User: The target is a transcriptional regulator, and the site is a mostly helical surface where alanines and other nonpolar residues lie among arginines, serines and a glutamate. How does an antibody cover the greasy parts while accommodating the polar groups beside them?

Target sequence: MTAREVDELFAALADPTRRRVVQLLGEQPRRAGELARAAGVSAPVVSRHLRILLAAGVVTDERVAGDARLRVFRLRHESLVALQAWLDQVQAQWTEQLGAFKRHVEAGAARRGEPAASRAADEGEERP

Starting antibody Fv: VH: QVQLQQSGPRLVRPSQTLSLTCAISGDSVSSESALWSWIRQSPSRGLEWLGRTYYPSKWSNDYAVSVKSRITVNPDTSRNQFTLQLNSVTPEDTALYYCARMPDEIDSDELYYWGQGTLVTVSS VL: QSALTQPASVSGSPGQSITISCTGTSSDPFFAVFVTWYQQHPDKAPKVLLYYLDKRPSGVSSRFSGSKSGNTASLTISGLQAEDQADYHCSSDYDDTSYVFGGGTKLTVL

Computed backbone of the complex, before any changes:
């Protein structure tokens, strides 16, 4: 997932009204009028938020069979999975940094106890 | 199909109220999917959105900051029309005025319709 | 207040592609998706070409397409034709209390 895609997902979810909309859609698909009432905002305001969520790929919509004028919005869970995967990457990188730091500390303690030059080079430790 | 027919005076004196009417056929002014709007156009300022009225559950309005103290847009459900009132006009309000249906994307297809335009001159 | 900046004029030869930009002042990455494009021939009301960045109404040629980069929306006209000579306006309802138009772009077909 690109840095731009991550930035857009976070920007889409930064607004409390948009998070409320996502929560409501997590319960069930809904029409925009229901979302406006439940979120306590006007129809143009919820339409603006839905446009952002659509553009970010957080939600999708479909037209109602038998009445193509009616749109039902739903979460597009692929974007939530992508966000989770990004968080997993950051967490794994953090775990790797902690492991590298632990090995560095342990290698330093071993060097104080012995003059070993056989210890391999630093494993690319990063400072937070 | 949806048609918007404008009416109203073409000459208004300074300090008076400019009043225009937009009659709707092929749709209801109470349509939940429509934002009933007024726009004007002048050589010096180009296109300028003035305001709108709309009805998801109650009548609401939004107005451009530049005219907010002087403008009123009202629906008339009995005649299926909406109106513009702009108070205290000056020659700077001389423009070609349009009414328009702009869709609220929430519950409709994108149905944009514009009235024919009314040139209003504000002069003594 | 947010303003939309368009070039005052652009030109192109028949068959070429041209691009008209519309830049807002907002740093929000979603600004451009609220842009609508209008074509206006002399003495006629504006006609919608694209709404919400890149959505094309029924009956509008696929030669008209929309794209974005940051807070700039772009209208691209491919296969330029003499009939494309007109004024082009962008508009935005990004601000939930207002709707604004850009200053307009005059397209000349050479």
């Amino acid at each position: 997932m690109t840095a731009r895609e991550v930035d857009e997902l976070f920007a889409a979810l930064a607004d409390p009204t948009r998070r409320r909309v996502v929560q409501l859609l997590g319960e069930q698909p809904r029409r925009a009028g229901e979302l406006a009432r439940a979120a306590g905002v006007s129809a143009p305001v919820v339409s603006r938020h839905l446009r952002i969520l659509l553009a970010a790929g957080v939600v999708t919509d479909e037209r109602v069979a038998g009445d193509a004028r009616l749109r039902v919005f739903r979460l597009r869970h692929e974007s939530l999975v992508a966000l989770q995967a990004w968080l997993d990457q950051v967490q794994a990188q953090w775990t790797e940094q902690l492991g590298a730091f632990k090995r560095h500390v342990e290698a330093g303690a071993a060097r104080r106890g012995e003059p070993a030059a056989s210890r391999a080079a630093d494993e690319g430790e990063e400072r937070p | 199909q949806v048609q918007l027919q404008q009416s109203g005076p073409r000459l208004v004196r300074p300090s008076q109220t400019l009043s225009l009417t937009c009659a709707i056929s092929g749709d209801s002014v109470s349509s939940e999917s429509a934002l009933w709007s007024w726009i004007r156009q002048s050589p010096s300022r180009g296109l300028e959105w003035l305001g709108r009225t709309y009805y998801p559950s109650k009548w609401s309005n939004d107005y451009a900051v530049s005219v907010k103290s002087r403008i009123t847009v009202n629906p008339d459900t009995s005649r299926n029309q909406f109106t513009l009132q702009l108070n205290s006009v000056t020659p700077e309000d001389t423009a070609l005025y349009y009414c328009a249906r702009m869709p609220d994307e929430i519950d409709s297809d994108e149905l944009y319709y514009w009235g024919q335009g009314t040139l209003v001159t504000v002069s003594s | 207040q947010s303003a939309l900046t368009q070039p005052a004029s652009v030109s192109g030869s028949p068959g070429q592609s041209i691009t008209i930009s519309c830049t807002g002042t907002s740093s929000d990455p979603f600004f451009a998706v609220f842009v609508t494009w209008y074509q206006q021939h002399p003495d006629k009301a504006p006609k919608v070409l694209l709404y919400y960045l890149d959505k094309r109404p029924s009956g509008v040629s696929s030669r008209f397409s929309g794209s974005k980069s940051g807070n700039t929306a772009s209208l691209t006209i491919s296969g330029l034709q003499a009939e494309d000579q007109a004024d082009y306006h962008c508009s935005s309802d990004y601000d939930d209390t207002s709707y604004v138009f850009g200053g307009g772009t005059k397209l000349t077909v050479l």

Reply: We can examine that by comparing each candidate with the running best. All structures and outcomes here come from computer predictions, not from measurements. Antibody residues carry H: for the heavy chain or L: for the light chain, and target residues have no prefix. Numbering is sequential along each chain and follows no antibody scheme.

User: In CDR-L1, L:Phe30 lies against Glu8, Ala11, Ala12, Ile52, Ala55 and Ala56. What does L:F30V do?

Reply: Computed binding goes down, so the starting design remains the running best. The candidate has no reliable placement on the target, which leaves its contacts unknown. Valine is nonpolar, but it is probably too short to reach across this alanine-rich helical patch.

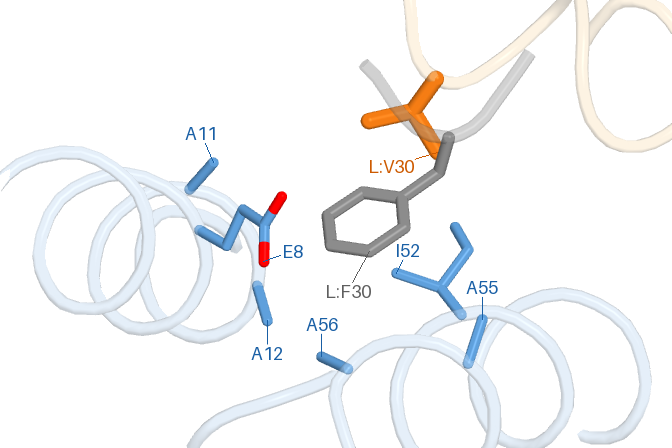
L:F30V beside Glu8, Ala11, Ala12, Ile52, Ala55 and Ala56, with the old side chain gray, the new one orange and target residues blue. The close-ups each come from a single predicted structure, whose polar contacts are dashed; a bond that most other predictions lack is treated as absent in the text.

User: In the same loop, L:Phe34 rests on Arg48, Arg51 and Ile52. What about L:F34Y?

Reply: This candidate is expected to be a weaker binder, and the change is dropped. Again the complex cannot be modelled with confidence. Tyrosine adds only a hydroxyl, so the site may lack room for it, or may bury it without a hydrogen-bond partner.

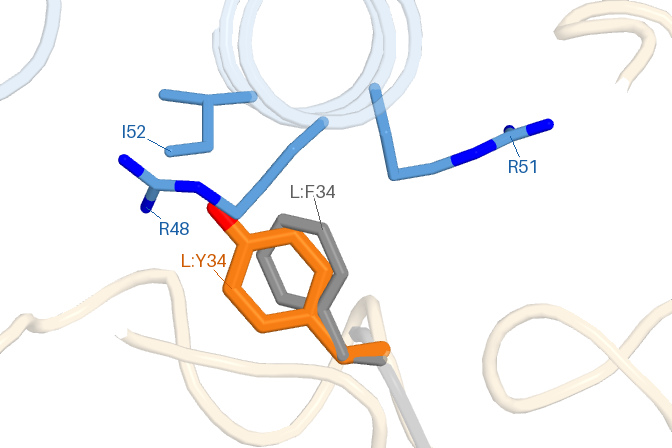
L:F34Y laid onto the earlier design's pose, with Arg48, Arg51 and Ile52.

User: H:Pro56 in CDR-H2 touches Ala43. How does H:P56S fare?

Reply: Predicted affinity rises, and this becomes the running best. H:Ser56 still touches Ala43 and also forms a hydrogen bond to its backbone. Proline cannot donate such a bond, which may explain the gain, although freeing the loop from proline's rigid ring could also contribute.

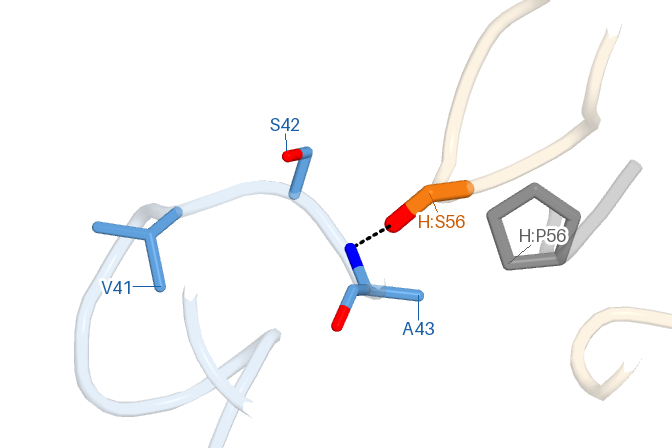
H:P56S beside Val41, Ser42 and Ala43.

User: With that serine in place, L:F30G removes the ring that covers the patch around Ala11 and Ile52. What follows?

Reply: Computed binding goes down sharply, so the phenylalanine stays. No trustworthy bound arrangement emerges. Glycine offers no side chain to cover the patch and makes a loop more flexible, and both effects plausibly count against it.

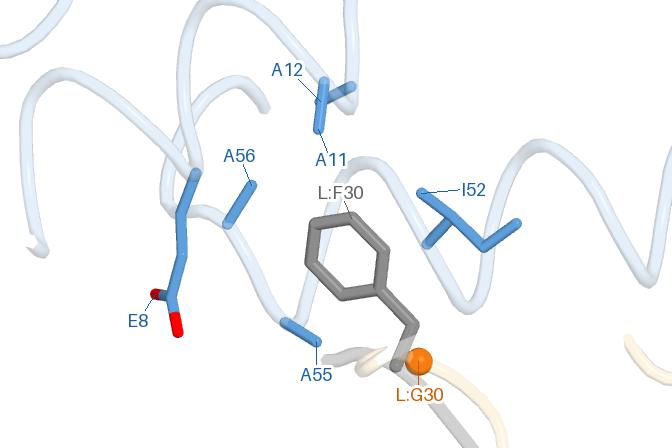
L:F30G superimposed on the earlier design's pose, with Glu8, Ala11, Ala12, Ile52, Ala55 and Ala56.

User: H:Pro103 in CDR-H3 only grazes Arg51. What happens with H:P103N?

Reply: Predicted affinity is about the same, and the running best keeps its proline. The asparagine finds no lasting partner on the target. There seems to be little contact here for either residue to gain or lose.

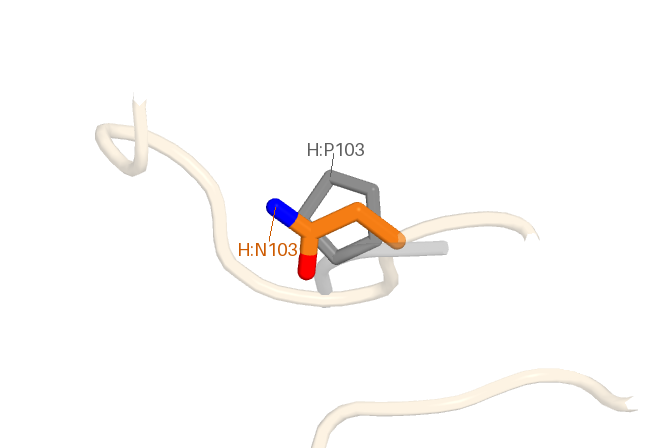
H:P103N, with no target residue near enough to be drawn.

User: Further along that loop, H:Ile106 sits against Leu50, Arg51 and Leu54, and its backbone hydrogen-bonds to Arg71. What does H:I106S do?

Reply: Computed binding holds roughly level, and the change is not carried forward. The serine only brushes Ala32, Arg69 and Arg71, while contacts shift elsewhere. H:Asp27 gains a salt bridge with Arg69, and H:Glu105 settles against Ser47, taking over the backbone hydrogen bond that H:Asp104 makes in the running best. The bond from H:Ser56 to Ala43 is lost. The new contacts may offset the lost ones.

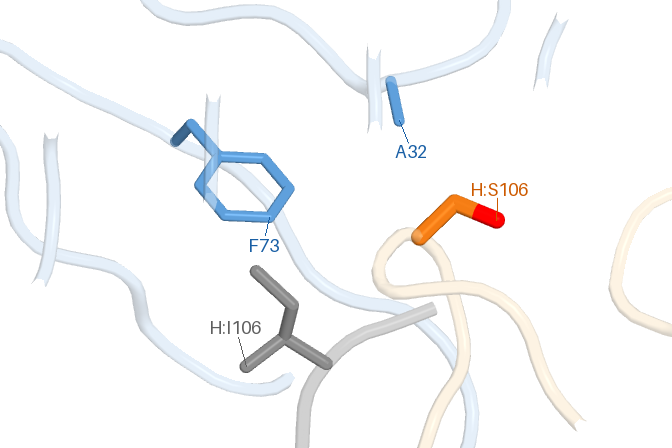
H:I106S near Ala32 and Phe73, with the old binder laid onto the new pose.

User: Back at L:Phe34, whose ring meets Arg48, Arg51 and Ile52, what comes of L:F34L?

Reply: The candidate is expected to be a stronger binder and becomes the running best, carrying H:P56S/L:F34L. Leucine touches the same residues as the ring. Around it, L:Asp93 comes against Arg48, L:Asp96 hydrogen-bonds to His49, and H:Asp104 gains a hydrogen bond to Ser47. The salt bridge from L:Asp93 to Arg51 disappears, as does the bond from H:Ser56 to Ala43. Taken with the tyrosine result, this suggests that a smaller nonpolar side chain fits better along the arginines' hydrocarbon stems and lets nearby loops settle.

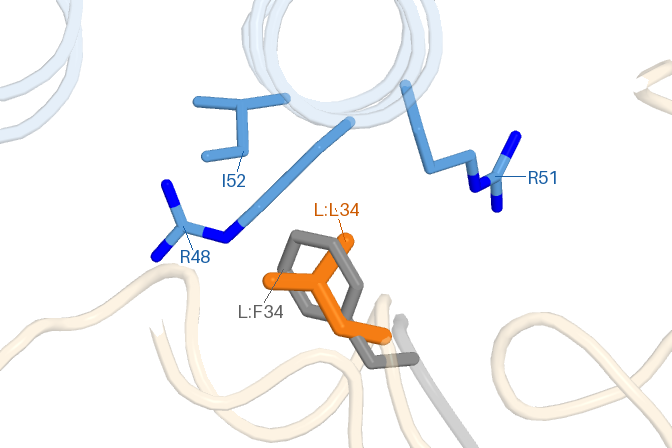
L:F34L beside Arg48, Arg51 and Ile52.

User: L:Phe30 now contacts Glu8, Ala11, Ala12, Ile52 and Ala56. How does L:F30L compare?

Reply: There is little difference in predicted affinity, and the running best stands. Leucine keeps Ala11, Ala12 and Ile52, while elsewhere H:Asp104 loses contact with Ala43. Leucine reaches farther than valine, apparently far enough to cover the core of the patch, though the two are tested in different backgrounds.

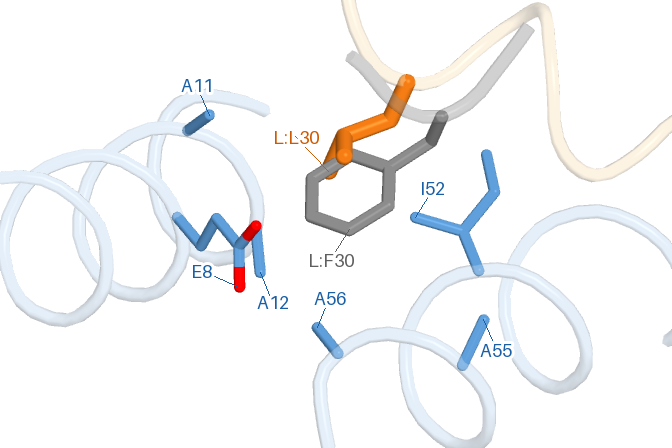
L:F30L with Glu8, Ala11, Ala12, Ile52, Ala55 and Ala56.

User: And L:F30Y, which adds a hydroxyl to the ring on that same patch?

Reply: Computed binding hardly moves, so phenylalanine is retained. Tyrosine lies on Ala11, Ala12, Ile52 and Ala56 and hydrogen-bonds to both the side chain and the backbone of Glu8. Those bonds may only repay the cost of taking the polar groups out of water.

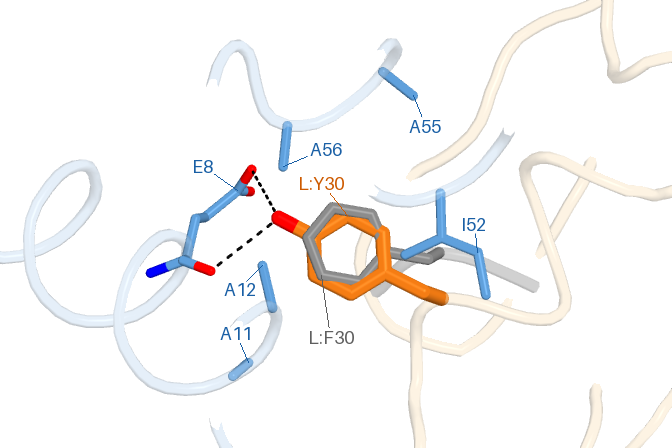
L:F30Y among Glu8, Ala11, Ala12, Ile52, Ala55 and Ala56.

User: H:Tyr54 in CDR-H2 leans on Ser42 and Pro44. What is the effect of H:Y54M?

Reply: Predicted affinity falls, and the tyrosine stays. Methionine reaches Pro44 but not Ser42. H:Asp104 also loses its contact with Ala43 and its backbone bond to Ser47, and L:Asp93 leaves Arg48. Aromatic rings stack well on proline, and a flexible chain probably gives Pro44 a poorer surface to rest on.

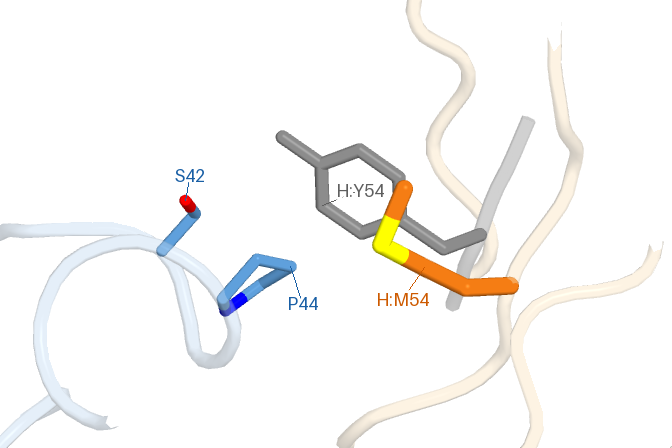
H:Y54M beside Ser42 and Pro44.

User: H:I106Y puts a ring where isoleucine meets Leu50, Arg51 and Leu54 and bonds through its backbone to Arg71. How does that turn out?

Reply: It is expected to bind about as well as the running best, which is kept. The tyrosine makes no consistent contact with the target, and the contacts do not explain why this costs so little. Since serine is tolerated too, this side chain probably contributes less than its packing suggests.

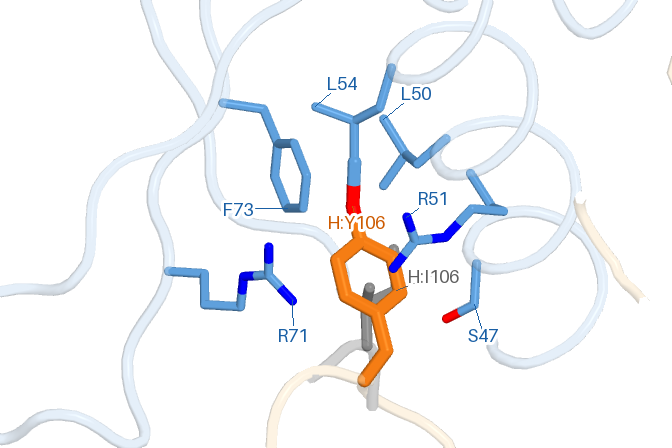
H:I106Y with Ser47, Leu50, Arg51, Leu54, Arg71 and Phe73.

User: What about H:Y54F, which takes the hydroxyl off the ring lying on Ser42 and Pro44?

Reply: Predicted affinity is essentially unchanged, and the running best keeps tyrosine. Phenylalanine touches both Ser42 and Pro44, and H:Ser56 regains its bond to the Ala43 backbone. Set beside methionine, this points to the ring as the useful part, with the hydroxyl optional.

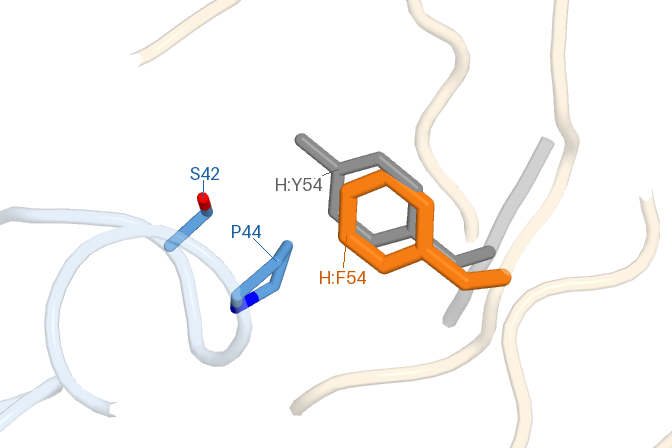
H:Y54F next to Ser42 and Pro44.

User: In the running best, H:Ser56 makes only glancing contact with Ala43. What does H:S56R do?

Reply: Computed binding goes down, so serine remains. Arginine does lie against Ala43, but H:Tyr54 loses its contact with Ser42. The long side chain may disturb the neighboring ring, and its positive charge may be unwelcome on an arginine-rich target.

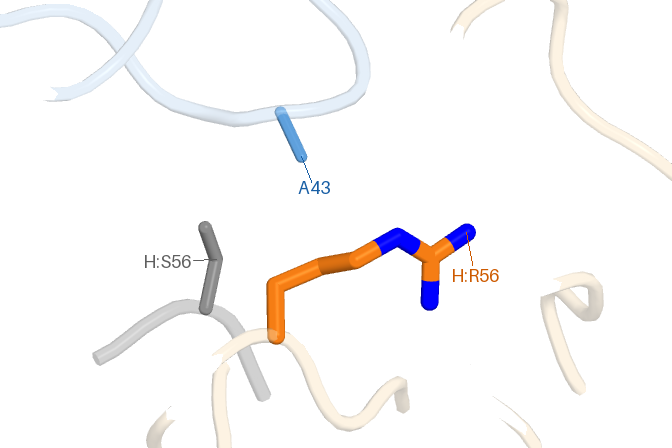
H:S56R beside Ala43.

User: H:Asp104 in CDR-H3 touches Ala43 and hydrogen-bonds to Ser47 through both backbone and side chain. What happens with H:D104A?

Reply: Computed binding goes up, making this the running best. Alanine only skims Ala43, Pro44 and Ser47. H:Ser56 now touches Ser42 and recovers its bond to the Ala43 backbone, while H:Arg52 comes off Pro44. One reading is that partly burying the aspartate's charge costs more than its hydrogen bonds return, and that alanine lets CDR-H2 seat better.

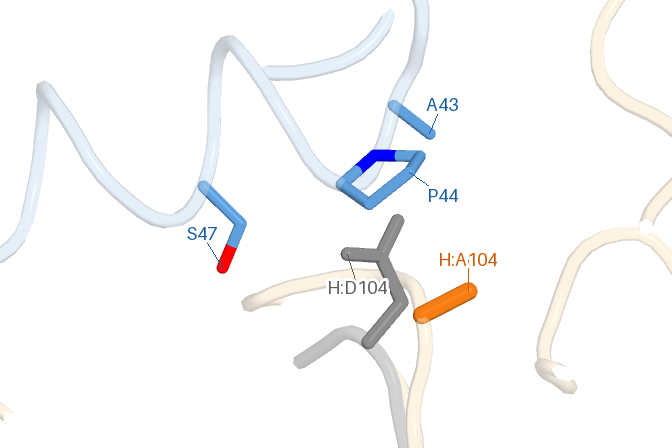
H:D104A with Ala43, Pro44 and Ser47.

User: Which design is best overall?

Reply: It is H:P56S/H:D104A/L:F34L, which is expected to be a far stronger binder than the starting design and has a confidently modelled interface.

Its sequence: VH: QVQLQQSGPRLVRPSQTLSLTCAISGDSVSSESALWSWIRQSPSRGLEWLGRTYYSSKWSNDYAVSVKSRITVNPDTSRNQFTLQLNSVTPEDTALYYCARMPAEIDSDELYYWGQGTLVTVSS VL: QSALTQPASVSGSPGQSITISCTGTSSDPFFAVLVTWYQQHPDKAPKVLLYYLDKRPSGVSSRFSGSKSGNTASLTISGLQAEDQADYHCSSDYDDTSYVFGGGTKLTVL

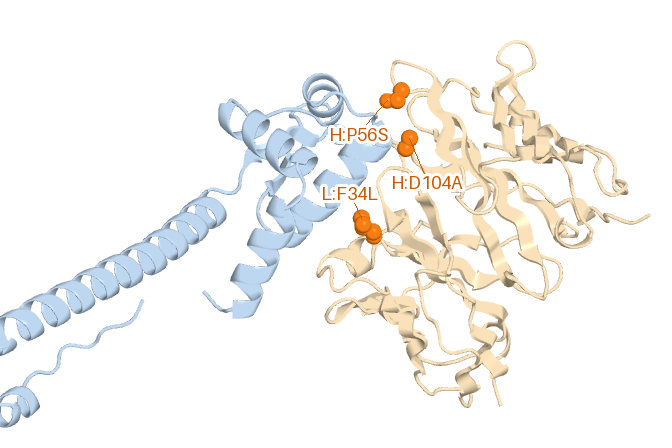
The whole final complex, with the target pale blue, the binder pale orange and the side chains that differ from the start as orange spheres.

User: So what does this target want from a binder?

Reply: The predictions favor nonpolar side chains sized to their patches. L:30 needs enough reach to cover Ala11, Ala12 and Ile52, which phenylalanine, leucine and tyrosine do about equally well. At L:34, against Arg48, Arg51 and Ile52, leucine is preferred to the aromatic rings. H:54 favors an aromatic ring over Ser42 and Pro44, and the positions facing Ala43 favor small residues, serine at H:56 and alanine at H:104.

In the final model, CDR-L3 supplies polar contacts. The backbones of L:Asp93 and L:Tyr94 bond to Arg48, and L:Asp96 forms a salt bridge with Arg48 and a hydrogen bond with His49, though no candidate tests these positions. H:103 and H:106 tolerate the replacements tried.

The predictions argue against valine and especially glycine at L:30, tyrosine at L:34, methionine at H:54, proline or arginine at H:56, and aspartate at H:104. They also caution against judging a side chain by its hydrogen bonds, since adding them at L:30 leaves predicted affinity level, while it rises when H:104 gives them up.